Substitutions in a minibinder against a Deinococcus cupin

The starting design is a helical minibinder of 67 residues that finds no well-defined position on its target, a quercetin dioxygenase-like cupin family protein from Deinococcus. All structures and binding outcomes described here are computed predictions, and none comes from an experiment.

Target sequence: MTRSEQPVEQLAGRTLQWLAHADSGAQATALLENVIEPGGFIPLHVHAVEELLVCVEGSGHVQLGGAVLPFRSGDTAIVPAGAVHGVVNPGPSPLRMLGFFPEARPVAEWV

Starting binder sequence: DKEDKLARALFELARLMAAALKNPDDLEPYRAAYSRLLKSDEYSPEDKENIRRFNRNVREALKELDR

Structure prediction before any mutation:
Amino acid sequence: MTRSEQPVEQLAGRTLQWLAHADSGAQATALLENVIEPGGFIPLHVHAVEELLVCVEGSGHVQLGGAVLPFRSGDTAIVPAGAVHGVVNPGPSPLRMLGFFPEARPVAEWV
Amino acid sequence: DKEDKLARALFELARLMAAALKNPDDLEPYRAAYSRLLKSDEYSPEDKENIRRFNRNVREALKELDR
Repeated sequence: MTRSEQPVEQLAGRTLQWLAHADSGAQATALLENVIEPGGFIPLHVHAVEELLVCVEGSGHVQLGGAVLPFRSGDTAIVPAGAVHGVVNPGPSPLRMLGFFPEARPVAEWV
Repeated sequence: DKEDKLARALFELARLMAAALKNPDDLEPYRAAYSRLLKSDEYSPEDKENIRRFNRNVREALKELDR
């Protein structure tokens, strides 16, 4: 199974695609891609597990706890389990990013 | 530095909208903050168009989160 064969979910100002997760055969990990359009964002939320964020293309900002951090192509961010976080793209170009989870069926609790 | 400031303001807008989902009687802080951004001399017309897109996305995200 390839990335292009996984369902793409269209959300407000972004697409979400589970590149690998429980429904596609993963048992211990998951990988999520968000493409966040100009003016798009991932709302503030928490996960019960740690998440690694990777900016692949474009730029934006990550809110992590009380901090707002530049998030540029090549950057990584470590989101501790239970930490409130979100992402915003205030710029003119798409922000392509990955989220990696150490469980196959991660769940978001929206704030 | 200007972009960092804008990002902070946009996260605050998102927080204010999320708070309104939990306590629906209070959209005025959101509306005031949004208006202030659009009136600011600090942002180019292109930035303001992105701020307007952000507002639309926040309003649509409310529908996605409304449970």

The first variant combines D4→E in helix 1 with D47→E in helix 3, neither aspartate having assignable contacts. When these are introduced, predicted binding improves greatly, and the variant becomes the current lead. E4 grazes target H61 and V68, while E47 has no lasting partner. Such slight contacts do not explain the gain, although glutamate's greater helix propensity may contribute.

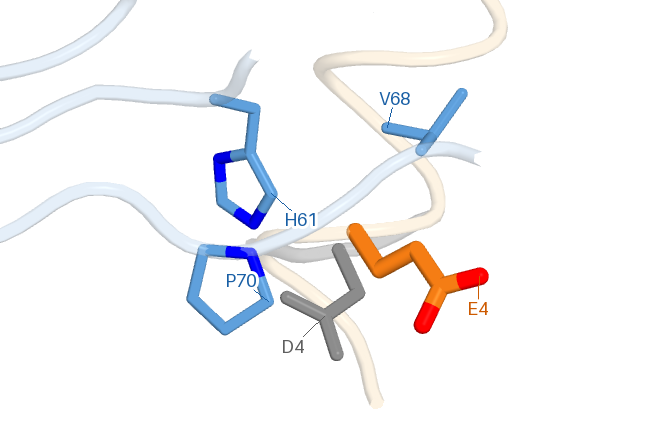
D4→E near target H61, V68 and P70, with the old side chain gray, the new one orange and target residues blue. Throughout, dashed lines are the polar contacts of just the one model drawn; the description keeps to bonds found in a majority of the models.

The next variant pairs K22→V with V58→L, where K22 brushes target V111 and V58 rests on target F41. With these substitutions, the modelled association deteriorates sharply. No reliable binding position remains. Leucine may fit poorly against F41, but its effect cannot be separated from the loss of lysine.

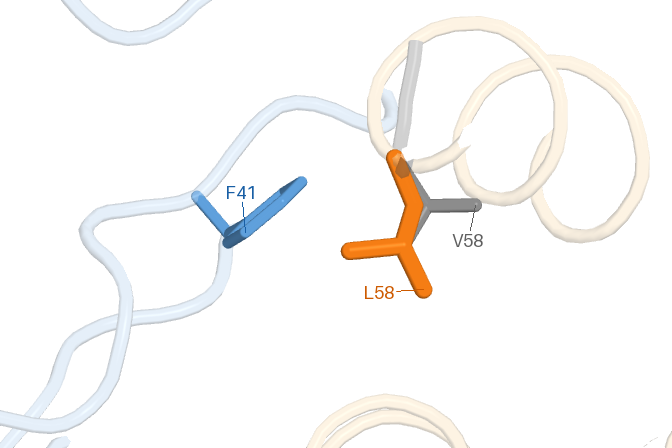
V58→L beside target F41.

A7→E replaces a helix 1 alanine that lies against target H61. Versus the current lead, this variant is predicted to bind far worse. The binder loses its defined placement, which suggests that a long, charged side chain is hard to accommodate where the helix meets the target strand.

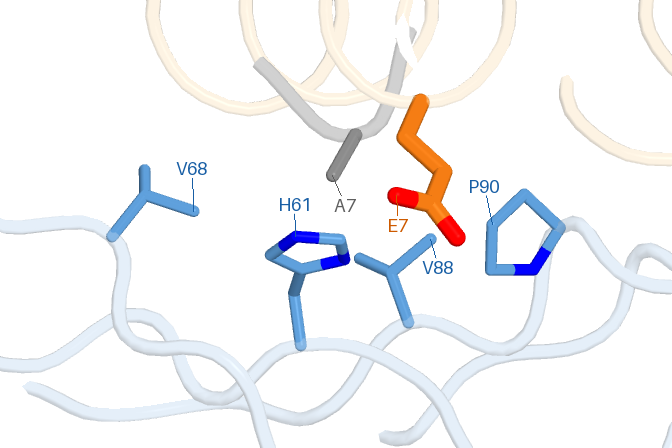
A7→E among target H61, V68, V88 and P90.

L6→S, A7→G, F54→W and V58→A are made together. L6 contacts target P90, A7 target H61, F54 target G39 and F41, and V58 the same F41. The model suggests that the combination severely hinders recognition. No clear complex emerges, perhaps because nonpolar packing is trimmed on both helices while tryptophan adds bulk, though no single substitution can be blamed.

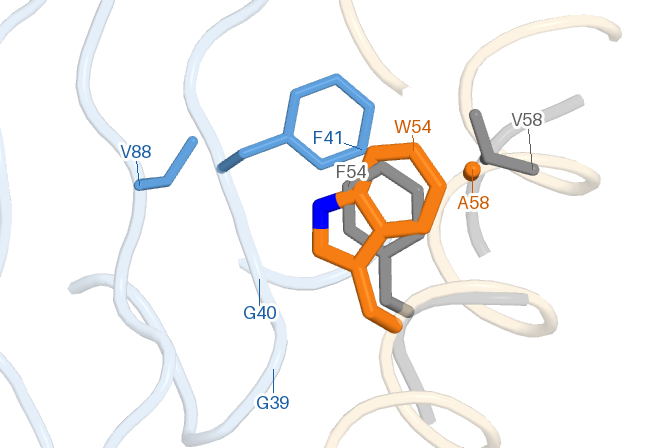
F54→W and V58→A near target G39, G40, F41 and V88.

N57→S shortens a helix 3 residue that leans on target A12. When it enters the current lead, computed binding declines steeply. The binder's position becomes uncertain, plausibly because serine cannot reach as far across the target surface as asparagine.

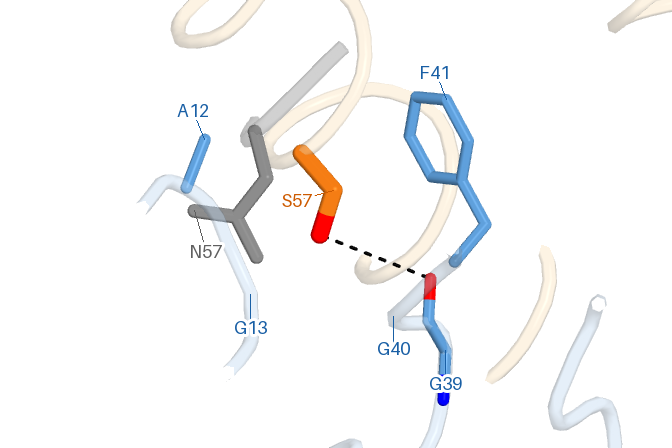
N57→S with target A12, G13, G39, G40 and F41.

I51→L alters a helix 3 residue with no persistent target contact. With this substitution the predicted association improves, and the variant becomes the current lead. L51 also stays clear of the target, but binder A14 and R15 now meet target L44, and R15 hydrogen-bonds to target Q63, while binder E60 leaves target A12. The benefit is presumably indirect, with leucine adjusting how the binder's helices sit together.

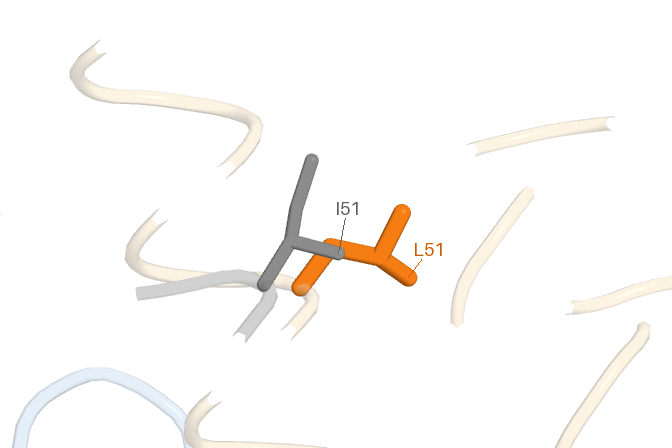
I51→L, with no target residue near enough to be drawn.

N50→S changes a residue that rests on target P90 and hydrogen-bonds to the backbone of target N89, P90 and G91. Against the current lead, it is expected to bind much worse. S50 retains only the packing and hydrogen bond at P90. Binder R53 gains contacts with target P38, P90 and G91, but helix 1 loses several, including the bond from R15 to target Q63. Serine may be too small to fill the space beside the P90 loop.

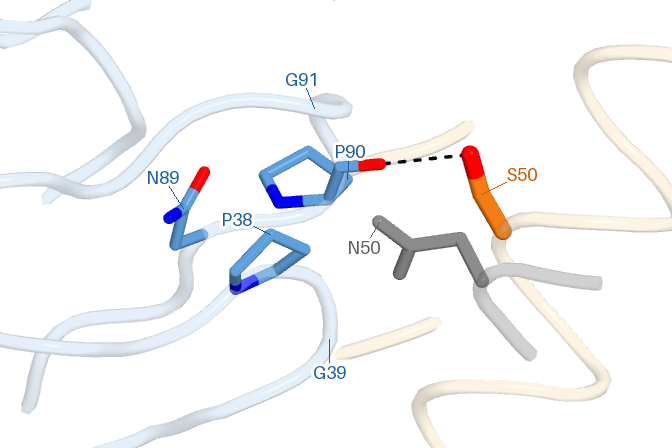
N50→S beside target P38, G39, N89, P90 and G91.

F54→R is next combined with N57→S. F54 covers target G39 and F41, while N57 in this lead touches target A12 and F41 and hydrogen-bonds to the backbone of target G13 and G39. The model indicates greatly impaired recognition. The binder shifts, with R54 touching F41 and bonding to the A12 backbone, and S57 keeping only A12. Binder D1 and R8 lose their partners. Since N57→S was already harmful alone, the arginine's share is uncertain.

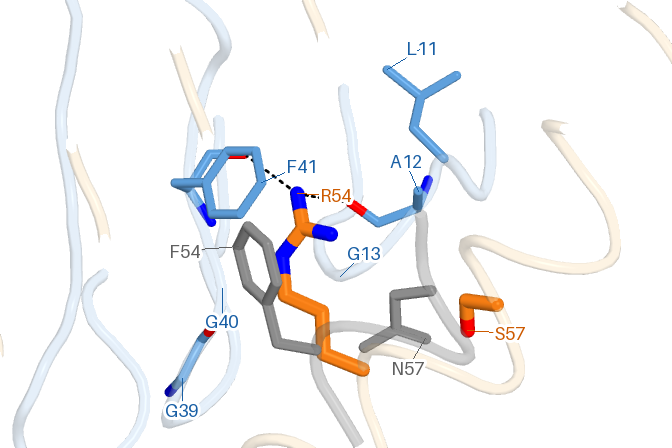
F54→R and N57→S near target A12, G13, G39 and F41, with the old binder laid onto the new pose.

F11→L replaces a helix 1 ring that spreads over target H61, V62, Q63, V68, G86, V87 and V88. On its introduction, predicted binding falls markedly. L11 reaches only Q63, V68 and V88, and binder R15 loses its bond to Q63. Hydrophobicity alone seems insufficient here, as a broad, flat ring covers these strands more fully than a branched chain.

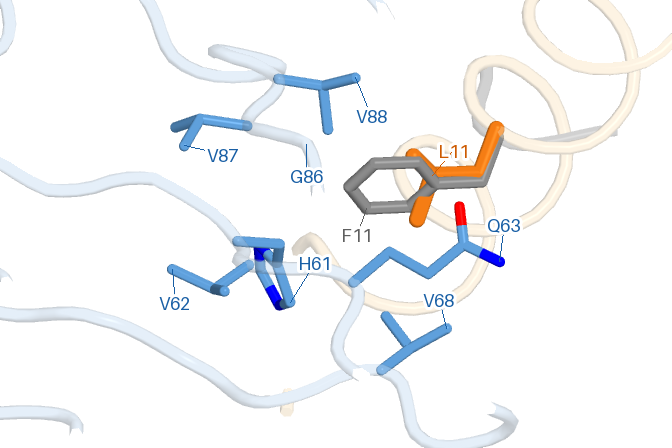
F11→L over target H61, V62, Q63, V68, G86, V87 and V88.

D1→S removes an N-terminal carboxylate from a residue that hydrogen-bonds to target H61 and forms a salt bridge with target R72. With serine, the modelled association seems to hold, and the current lead is retained. S1 has no stable contact, and binder E3 leaves target P90. Polar pairs at a chain end probably contribute little, because the end is mobile and water competes for them.

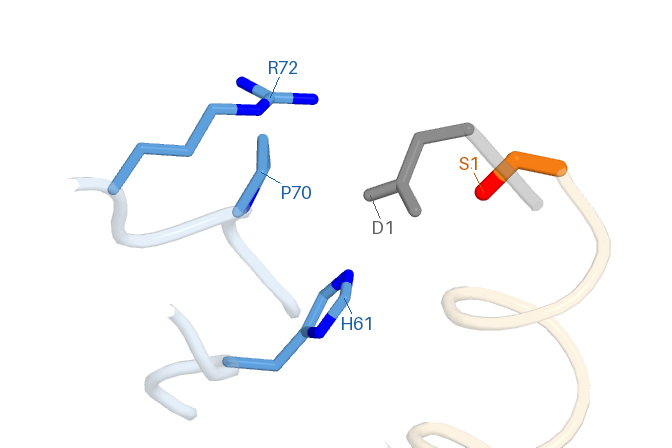
D1→S near target H61, P70 and R72.

E4→L, F11→H, A14→I and K22→M all fall in helix 1. E4 skims target H61, F11 covers the strands around target V88, A14 meets target L44, and K22 meets target V111. Relative to the current lead, the variant is predicted to bind far worse. It has no dependable placement. A smaller, more polar ring at position 11 is a plausible cause, given F11→L, but is not isolated here.

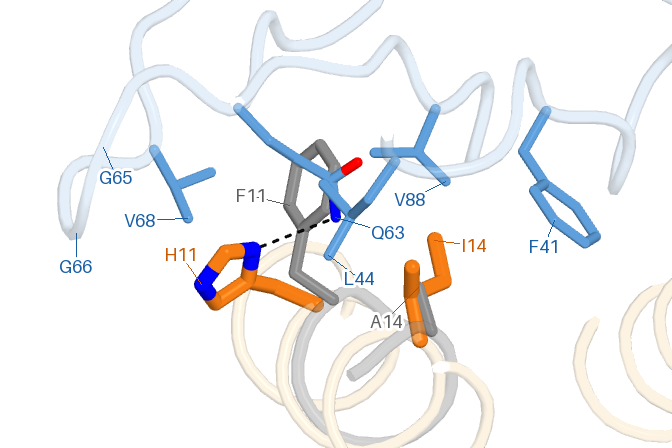
F11→H and A14→I near target F41, L44, Q63, V68 and V88.

Another variant carries E4→P, A7→K, L10→S and F54→I. E4 and A7 adjoin target H61, L10 lies on target V88 and P90, and F54 on target G39 and F41. The calculations suggest that recognition is badly hindered. No settled binding mode is found. Proline may disturb the helix, lysine may crowd H61, and the other substitutions shrink nonpolar side chains, so several causes are possible.

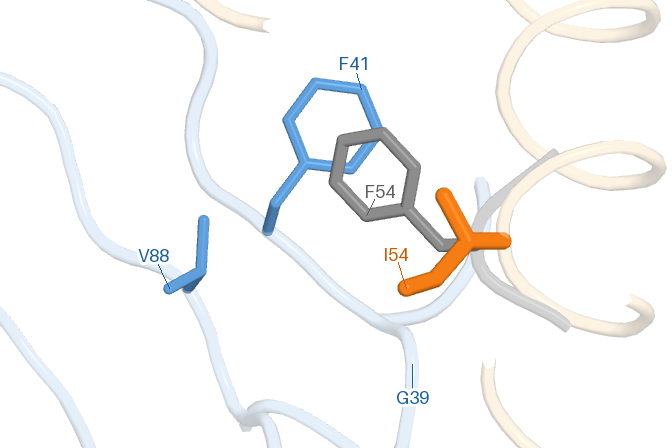
F54→I near target G39, F41 and V88, with the variant laid onto the earlier design's pose.

A14→L, A18→S, D25→A and A61→I follow. Binder A14 contacts target L44, A18 contacts target V111, A61 lightly touches target A12, and the loop residue D25 has no regular partner. When the set is introduced, predicted binding improves, and all four substitutions pass into the current lead. L14 reaches target F41, L44 and V88, and I61 lies against target A12 and F41. S18 only grazes L44 and V111, and binder R15 gives up target L44 and Q63. Fuller nonpolar packing around F41 is a likely reason, although the individual contributions are unresolved.

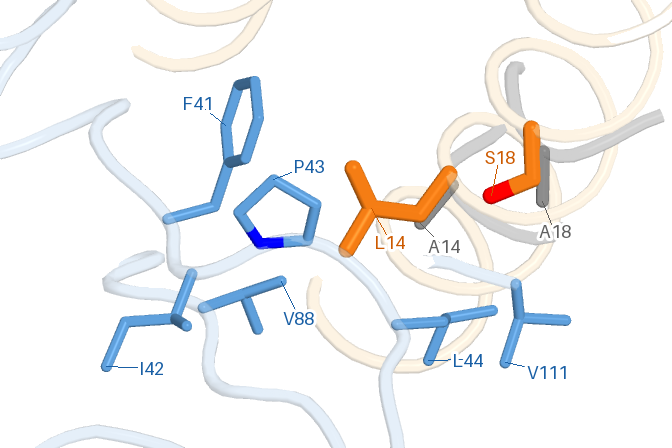
A14→L and A18→S with target F41, P43, L44, V88 and V111.

The next variant contains R8→K, D26→K, N50→V and E60→Q. R8 touches target V68, E60 touches target A12, N50 bonds to the target backbone from N89 to G91, and D26 has no sustained contact. With these changes the computed association stays about level, and none is kept. K8 and Q60 preserve the old contacts, K26 makes none, and V50 nestles against target P38 and P90. Read alongside N50→S, this suggests that packing may stand in for the hydrogen bonds, although the accompanying substitutions could mask a cost.

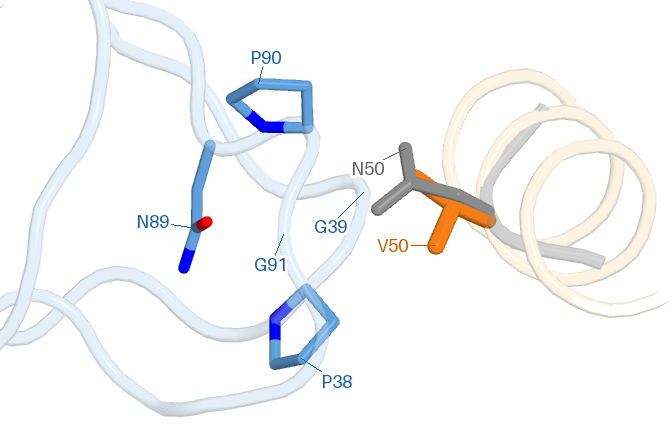
N50→V beside target P38, G39, N89, P90 and G91.

D1→E, E3→W, S18→N and N57→Y are then combined. D1 engages target H61 and R72, E3 touches target P90, S18 skims target L44 and V111, and N57 spans target A12, G13, G39 and F41. Versus the current lead, the variant is predicted to bind about equally well, and it is not adopted. E1 keeps the salt bridge, W3 extends along target P90 to P92, and N18 bonds to the L44 backbone and rests on V111. Y57 trades backbone hydrogen bonds for wider packing that includes target G40. These gains may be offset as binder L14 loses target V88 and binder N50 its bond to target N89.

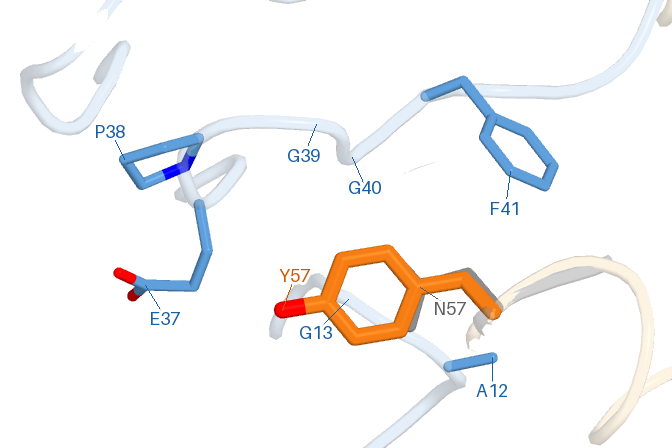
N57→Y among target A12, G13, G39, G40 and F41.

V58→P replaces the helix 3 valine that sits on target F41. The model suggests that this strongly hinders recognition. P58 makes no consistent contact, binder E64 engages target L11 and A12, and binder D1 and E3 lose their partners. Proline lacks the amide hydrogen needed within a helix, so it probably distorts helix 3 as well as giving up the F41 contact.

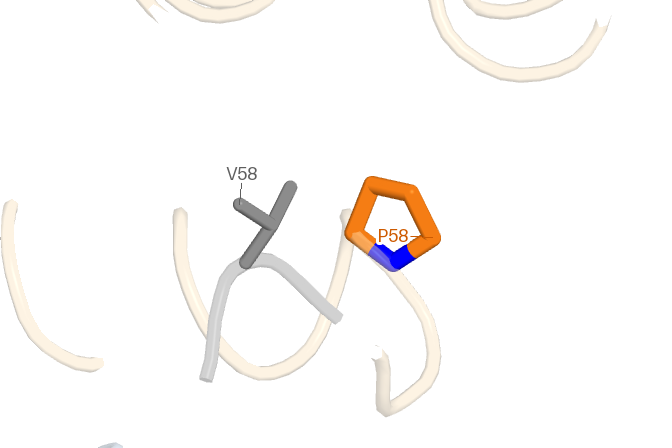
V58→P, with the old binder laid onto the new pose and no target residue close enough to be drawn.

The best design overall therefore carries D4→E, A14→L, A18→S, D25→A, D47→E, I51→L and A61→I. It is predicted to bind far better than the starting design, with a confidently modelled interface.

Final binder sequence: DKEEKLARALFELLRLMSAALKNPADLEPYRAAYSRLLKSDEYSPEEKENLRRFNRNVREILKELDR

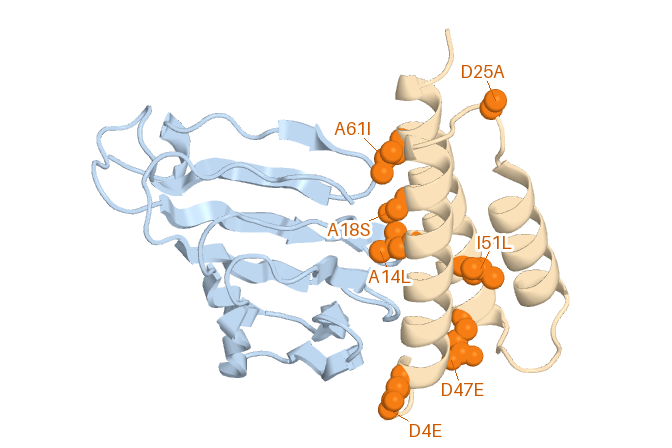
The whole final complex, with the target pale blue, the binder pale orange and side chains that differ from the start as orange spheres.

For this target, the predictions favor a largely nonpolar face formed by helices 1 and 3. On helix 1, they favor phenylalanine at position 11 across the strands bearing target H61 and V88, and a small alanine at position 7 against H61. Binder L6 and L10 cover target P90, while binder L14, M17, F54, V58 and I61 surround target F41 with hydrophobic side chains, though support for most of these comes from contacts or grouped substitutions. Positions 50 and 57 suit asparagine, which bonds to target backbone, with valine and tyrosine respectively tolerated in combined variants. Leucine at 51 and the glutamate pair at 4 and 47 help with little direct contact, whereas the salt bridge at position 1 appears dispensable. The predictions argue against serine at 50 or 57, a long charged residue at 7, a smaller side chain at 11 and proline at 58.